# Tuning a nanobody against a Naegleria RRM protein

The target is an RRM domain-containing protein from Naegleria.

Target sequence: MQNNTSMMKQRLNEEKDKDPEFLKRTICVLELPFVVDEQQVGNFFKKCDGGVKRLEIIRSGALVFSAAFVEFNKQKGKKKAIELSEKVGQEYDVIILSSEDFLEDKIPTRKEASKSAGSKNTTGGPCKNQ

Starting nanobody, numbered sequentially along its chain: QVQLQESGGGLVQAGGSLRLSCAASGSTSRIYLMGWYRQAPGKEREFVAGISRRGKTNYADSVKGRFTISRDNDTVYLQMNSLKPEDTAVYYCAAEPLPDGSSGEGYTYWGQGTQVTVSS

The two are predicted to dock like this:
């Protein structure tokens, strides 16, 4: 059992077994650079209510991406992180999703239409008008 | 189970180009990452390039700017330009699935490899 998503699922389940409320305060970050450190990942979420309690970087995959889970002190911090997920995801070229969605295999697939750094809105037309 | 089949290897002069392909078959709906490793005689297998389902790429420093990885569903390609003799190796396709169910088990699938030989 050697890839990042498998290791992350194991770690999330281990933490959930210790604290039933763990998932309610926790998000996942995927497709991180392999050489990222905890301070860099933590900085993504400086504006989240109550701050980051801890995070764990997973570097077990053969194809040299990192992943992380981020546990916030408060559920409101997680909720804020999810609200910021599109902006943070675009800025740092990562995928951010709730720990619950990750455990249900709801990892986003290829986005064929998105081509620009993107303004704050879409025009409601075809997906290439993002 | 996932089976990976590489193609496109061969002999090329230094400075030349090759395009490798790798097709995945079997239980492919859950493949998350795909990519390439290589192994030269007497050396350890080393990472070359990887690509995620959404198309994010990662490259070893030794190939940045010369190699381009791309992906069309469950087929991955490696365009190799400006080839050097030190690129001579067996190139292996790799795939990493999402974990299966509640078990959390997941591992890397490997192809059989394709030989790339770059003559000086």
């Amino acid at each position: 059992m050697q890839n990042n998503t498998s290791m992350m699922k194991q770690r999330l389940n281990e933490e959930k077994d210790k604290d039933p409320e763990f998932l309610k305060r926790t998000i996942c970050v995927l497709e991180l650079p392999f050489v990222v450190d905890e301070q860099q990942v933590g900085n993504f979420f400086k504006k989240c209510d109550g701050g980051v309690k801890r995070l764990e970087i997973i570097r077990s995959g053969a194809l040299v991406f990192s992943a992380a889970f981020v546990e916030f002190n408060k559920q409101k911090g997680k909720k804020k992180a999810i609200e910021l997920s599109e902006k943070v995801g675009q800025e740092y070229d990562v995928i951010i999703l709730s720990s619950e969605d990750f455990l249900e295999d709801k990892i986003p697939t290829r986005k064929e239409a998105s081509k620009s750094a993107g303004s704050k809105n879409t025009t409601g037309g075809p997906c290439k008008n993002q | 189970q996932v089976q990976l089949q590489e193609s496109g290897g061969g002999l090329v002069q230094a400075g030349g180009s090759l395009r490798l392909s790798c097709a995945a078959s079997g239980s492919t709906s859950r493949i998350y990452l795909m990519g390439w490793y290589r192994q030269a005689p007497g050396k350890e297998r080393e990472f070359v390039a990887g690509i995620s389902r959404r198309g994010k790429t990662n490259y070893a420093d030794s190939v940045k700017g010369r190699f381009t990885i791309s992906r069309d569903n469950d087929t991955v390609y490696l365009q190799m330009n400006s080839l050097k003799p030190e690129d001579t190796a067996v190139y292996y396709c790799a795939a990493e699935p999402l974990p299966d169910g509640s078990s959390g088990e997941g591992y890397t699938y490997w192809g059989q490899g394709t030989q790339v030989t770059v003559s000086s």

All structures and outcomes here are computed predictions, and none has been measured.

## 1. S52K

The binder's S52, in CDR2, hydrogen-bonds to the target's acidic E31. What does S52K do?

Result: Predicted affinity falls sharply, and the model cannot place the mutant reliably. Despite the complementary charge, lysine probably needs more room than this site offers.

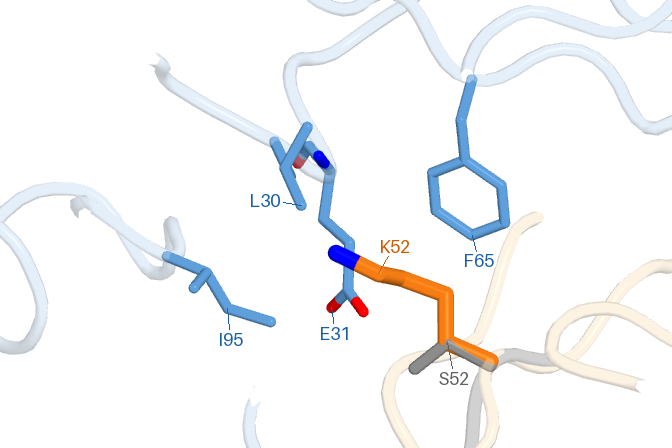
S52K laid onto the baseline pose near target L30, E31, F65 and I95, with the old side chain gray, the new orange and the target blue. Here and below, any dashes link polar atoms that lie close in one sampled model; the description keeps to bonds found in a majority of the models.

## 2. P97V

What happens when P97V exchanges a CDR3 proline for valine?

Result: The modelled interface deteriorates. The backbone hydrogen bond to target N3 survives, but binder Y32 loses its bond to target E31. Proline may help by holding the loop's shape.

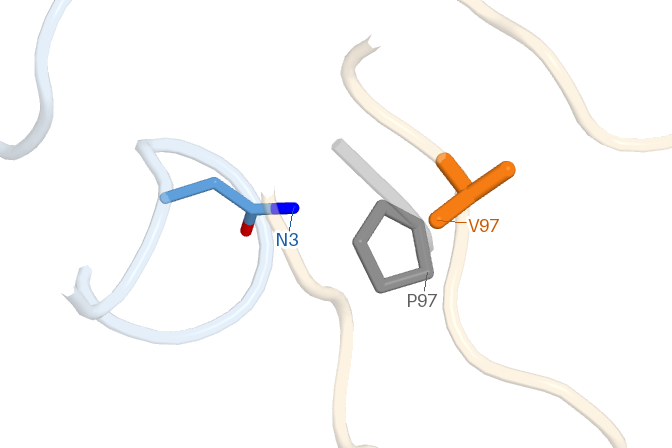
P97V beside target N3.

## 3. N58S

How does N58S, a shorter polar side chain in CDR2, fare?

Result: It brings a predicted loss. Serine still touches target F65 but lacks asparagine's hydrogen bond to the backbone of target V64, probably because it cannot reach.

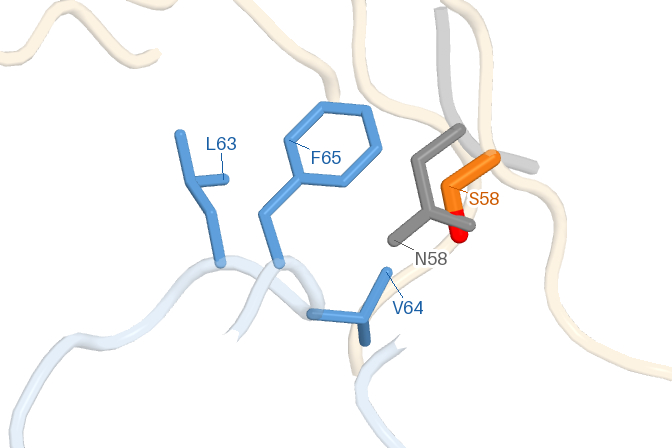
N58S with target L63, V64 and F65.

## 4. N58A

And what about a methyl group there, with N58A?

Result: Predicted affinity falls. Again the contact with target F65 stays and the bond to V64 goes, suggesting that asparagine's amide is what matters.

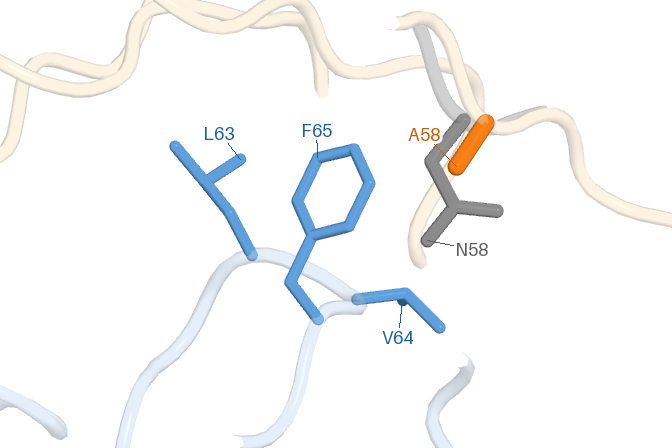
N58A with target L63, V64 and F65.

## 5. R53Y

R53Y trades a CDR2 charge for an aromatic ring. Which way does the prediction move?

Result: Predicted affinity rises, and this mutant becomes the baseline. Arginine rested against target T109. Tyrosine also meets I95 and P108, hydrogen-bonds to the P108 backbone, and bonds through its own backbone to R110. The ring may suit these nonpolar surfaces, though the pose also shifts and binder R30 loses its salt bridge to target D105.

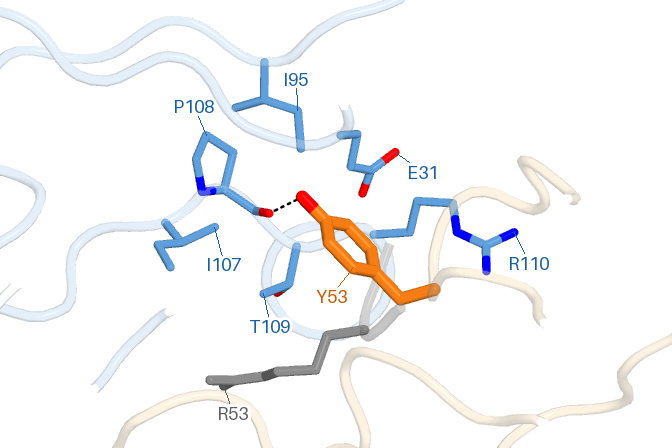
R53Y among target E31, I95, I107, P108, T109 and R110.

## 6. L33F

The binder's L33, in CDR1, lies against target F65. What comes of pairing two rings through L33F?

Result: By the model, this mutant is less likely to bind. Phenylalanine keeps target F65 and adds E31, where its bulk may crowd a polar site.

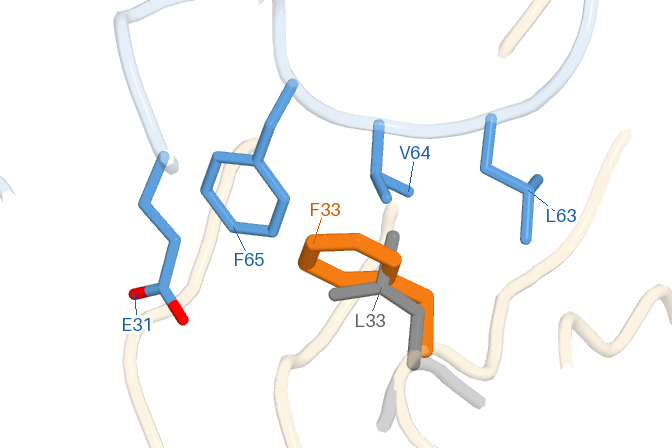
L33F near target E31, L63, V64 and F65.

## 7. P99G

What follows when P99G makes CDR3 more flexible?

Result: The modelled interface improves, and P99G joins R53Y in the baseline. Proline's packing against target T5, D105 and I107 gives way to backbone hydrogen bonds with T5 and K9. The pose shifts, returning binder F47 to target L63, while binder Y53 loses its bond to target P108. Glycine's freedom and backbone NH may allow a better fit against the helix.

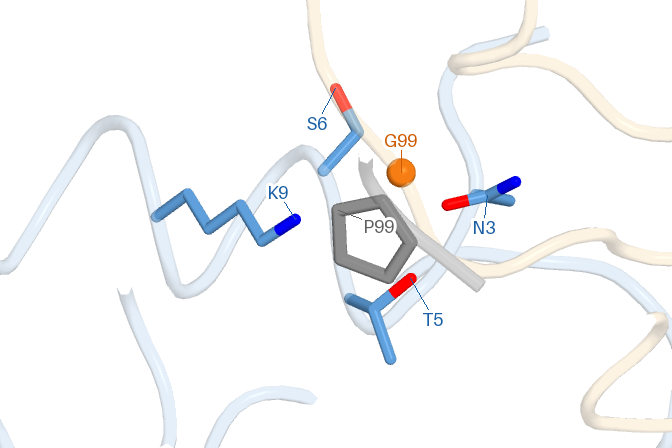
P99G, with the old binder laid onto the new pose, near target N3, T5, S6 and K9.

## 8. S52Q

How does the neutral, polar replacement S52Q compare with the baseline?

Result: The predicted loss is large. Glutamine touches target E31 and F65 but gives up serine's hydrogen bond to E31. Polarity alone seems insufficient without the short reach.

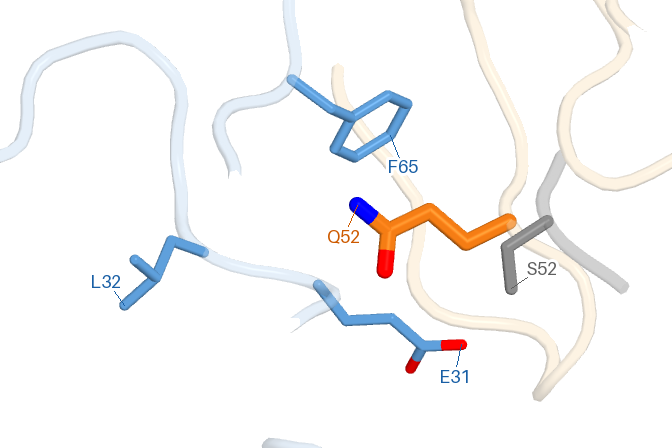
S52Q beside target E31, L32 and F65.

## 9. G50L, Y53F, T57S, E96Q

What do G50L, Y53F, T57S and E96Q do together?

Result: Predicted affinity falls steeply. Binder L50 gains packing against target V64 and F65, while the contacts of binder positions 53 and 57 are unchanged. Binder Q96 loses target G61 and the bond to the A62 backbone, and binder N58 loses its bond to target V64. Those bonds may matter, but no single replacement can be blamed.

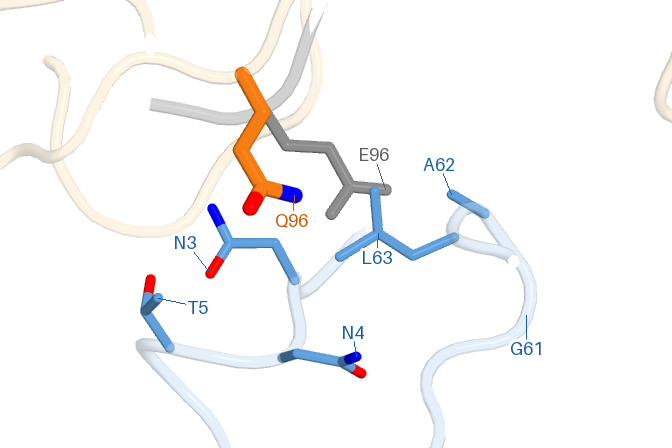
E96Q with target N3, N4, T5, G61, A62 and L63.

## 10. I51F

The binder's I51 only grazes target F65. What is the effect of I51F?

Result: The modelled interface deteriorates badly. Phenylalanine makes no lasting target contact, and binder R54 loses its salt bridge to target E31. The contacts hardly explain so large a loss, but isoleucine may support CDR2 from within.

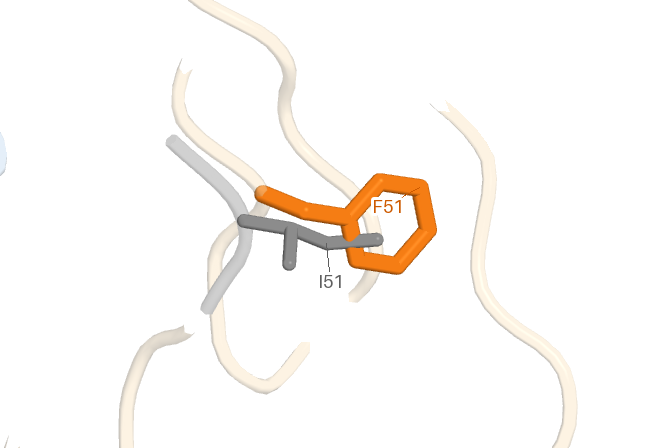
I51F, with no target residue near enough to draw.

## 11. S52M, Y53L, G99I, T108V

How does the nonpolar set S52M, Y53L, G99I and T108V fare?

Result: The model finds this mutant far less likely to bind and settles on no dependable pose. In the baseline, binder S52, G99 and T108 all hydrogen-bond to the target. S52M is a suspect, given the earlier replacements there, but is not isolated.

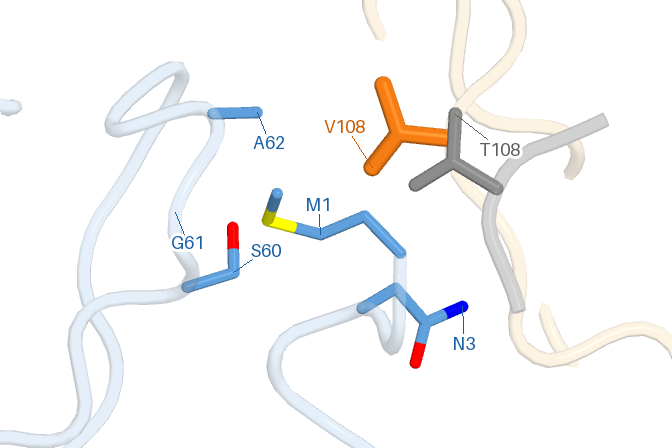
T108V near target M1, N3, S60, G61 and A62.

## 12. E96Y

What happens when E96Y puts a ring at the base of CDR3?

Result: Predicted affinity falls sharply, and no trustworthy complex emerges. Glutamate fitted among target N3, G61 and L63 and bonded to the A62 backbone, an arrangement that tyrosine probably cannot reproduce.

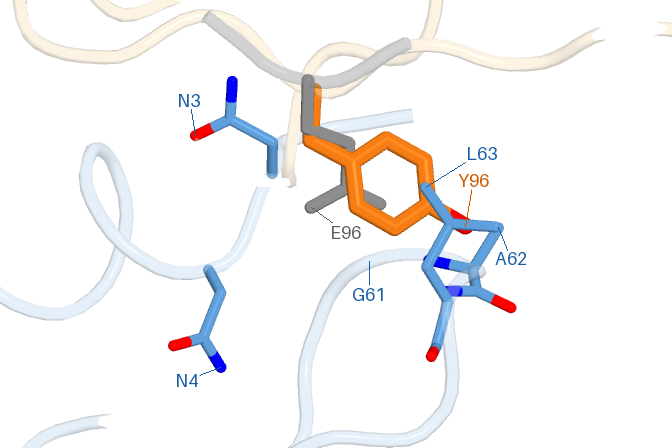
E96Y laid onto the baseline pose near target N3, N4, G61, A62 and L63.

## 13. Y53M, R54Y, G55V, E96D

Where do Y53M, R54Y, G55V and E96D take the design?

Result: They bring a predicted loss. Binder Y54 spreads along target I107 to R110 but forfeits arginine's salt bridges to E31 and D93. The binder's shorter D96 retains only target N3, and its M53 and V55 make little or no contact. The added packing apparently cannot repay the lost polar bonds.

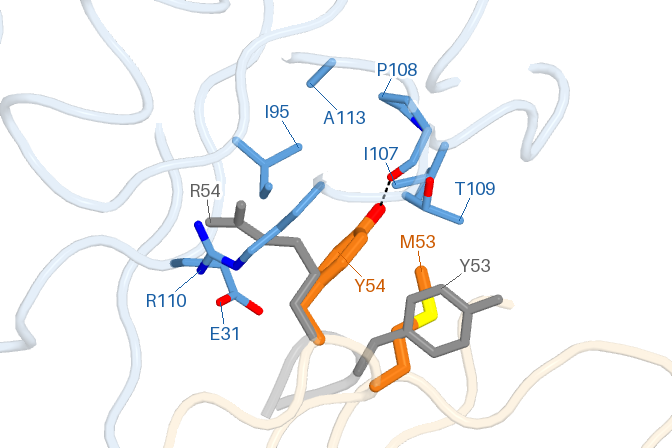
R54Y and Y53M near target E31, I95, I107, P108, T109 and R110.

## 14. L33I

L33I swaps leucine for its isomer. What does the model make of that?

Result: The predicted loss is large. Isoleucine touches target L63 and F65 just as leucine did, so these contacts do not explain it. Binder F47 does lose target L63, hinting that the branching disturbs neighbouring packing.

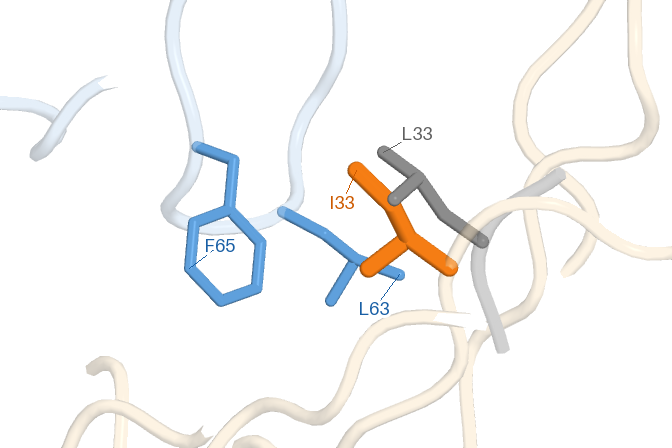
L33I against target L63 and F65.

## 15. Y53R, G99T, G104R, T108V

What comes of combining Y53R, G99T, G104R and T108V?

Result: The modelled interface deteriorates greatly. Binder T99 keeps the backbone bond to target K9 but loses T5, and binder V108 loses the backbone pairing with target M1. Binder R53 adds a backbone bond to target R110, while binder R104 finds no steady partner. Their separate effects are unknown.

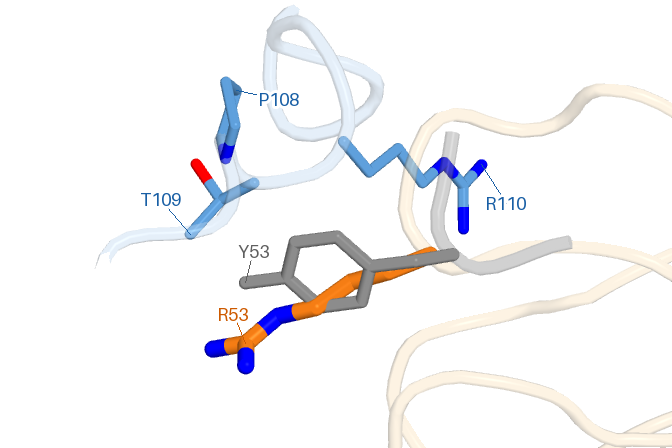
Y53R beside target P108, T109 and R110.

## 16. Y53R, G101A, G104R, E105D

And if Y53R and G104R come with G101A and E105D?

Result: Predicted affinity rises, making this the baseline. Binder D105 gains a backbone hydrogen bond to target N3, which glutamate only brushed, while binder R53, A101 and R104 make little or no contact. Elsewhere, binder Y32, G106 and T108 gain hydrogen bonds to target E31, S6 and M1, respectively. CDR3 may sit better, though no replacement earns the credit alone. The comparison also casts suspicion on G99T or T108V in mutant 15.

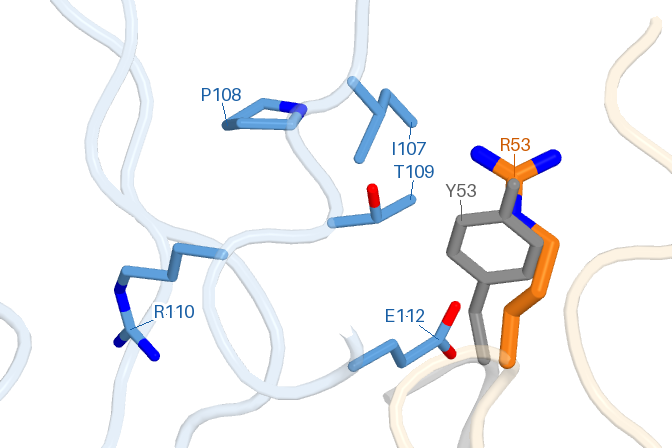
Y53R near target I107, P108, T109, R110 and E112.

## What the predictions favor

Mutant 16 is the best design, with a large predicted gain over the start. It carries P99G, G101A, G104R and E105D, and position 53 is back to arginine.

Final sequence: QVQLQESGGGLVQAGGSLRLSCAASGSTSRIYLMGWYRQAPGKEREFVAGISRRGKTNYADSVKGRFTISRDNDTVYLQMNSLKPEDTAVYYCAAEPLGDASSRDGYTYWGQGTQVTVSS

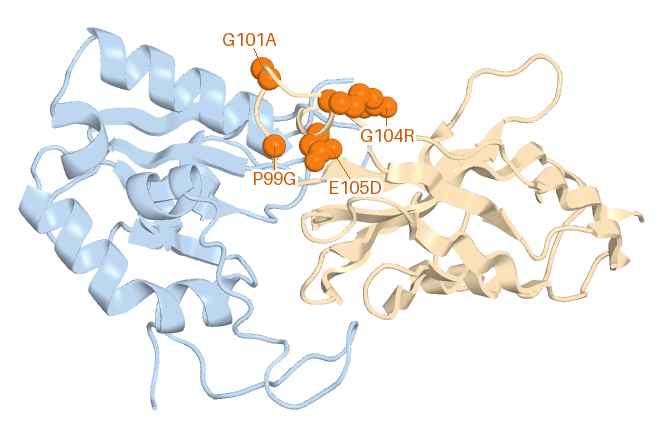
The whole final complex, with the target pale blue, the binder pale orange and side chains that differ from the start as orange spheres.

Facing the target's acidic E31 and D93, the predictions favor a binder with a small hydrogen-bonding S52, positive R54 and K56, and Y32 alongside. Around the target's A62 to F65 loop, they favor nonpolar packing from binder L33 and F47, with Y37, N58 and E96 reaching the target backbone. Near the target's N-terminus, they favor a CDR3 that bonds through its backbone, with proline at 97 and glycine at 99. Binder position 53 accepts arginine or tyrosine, depending on context.

The predictions argue against longer side chains at binder position 52, shorter ones at 58, a ring at 51, and replacing L33 or E96, even with close chemical relatives.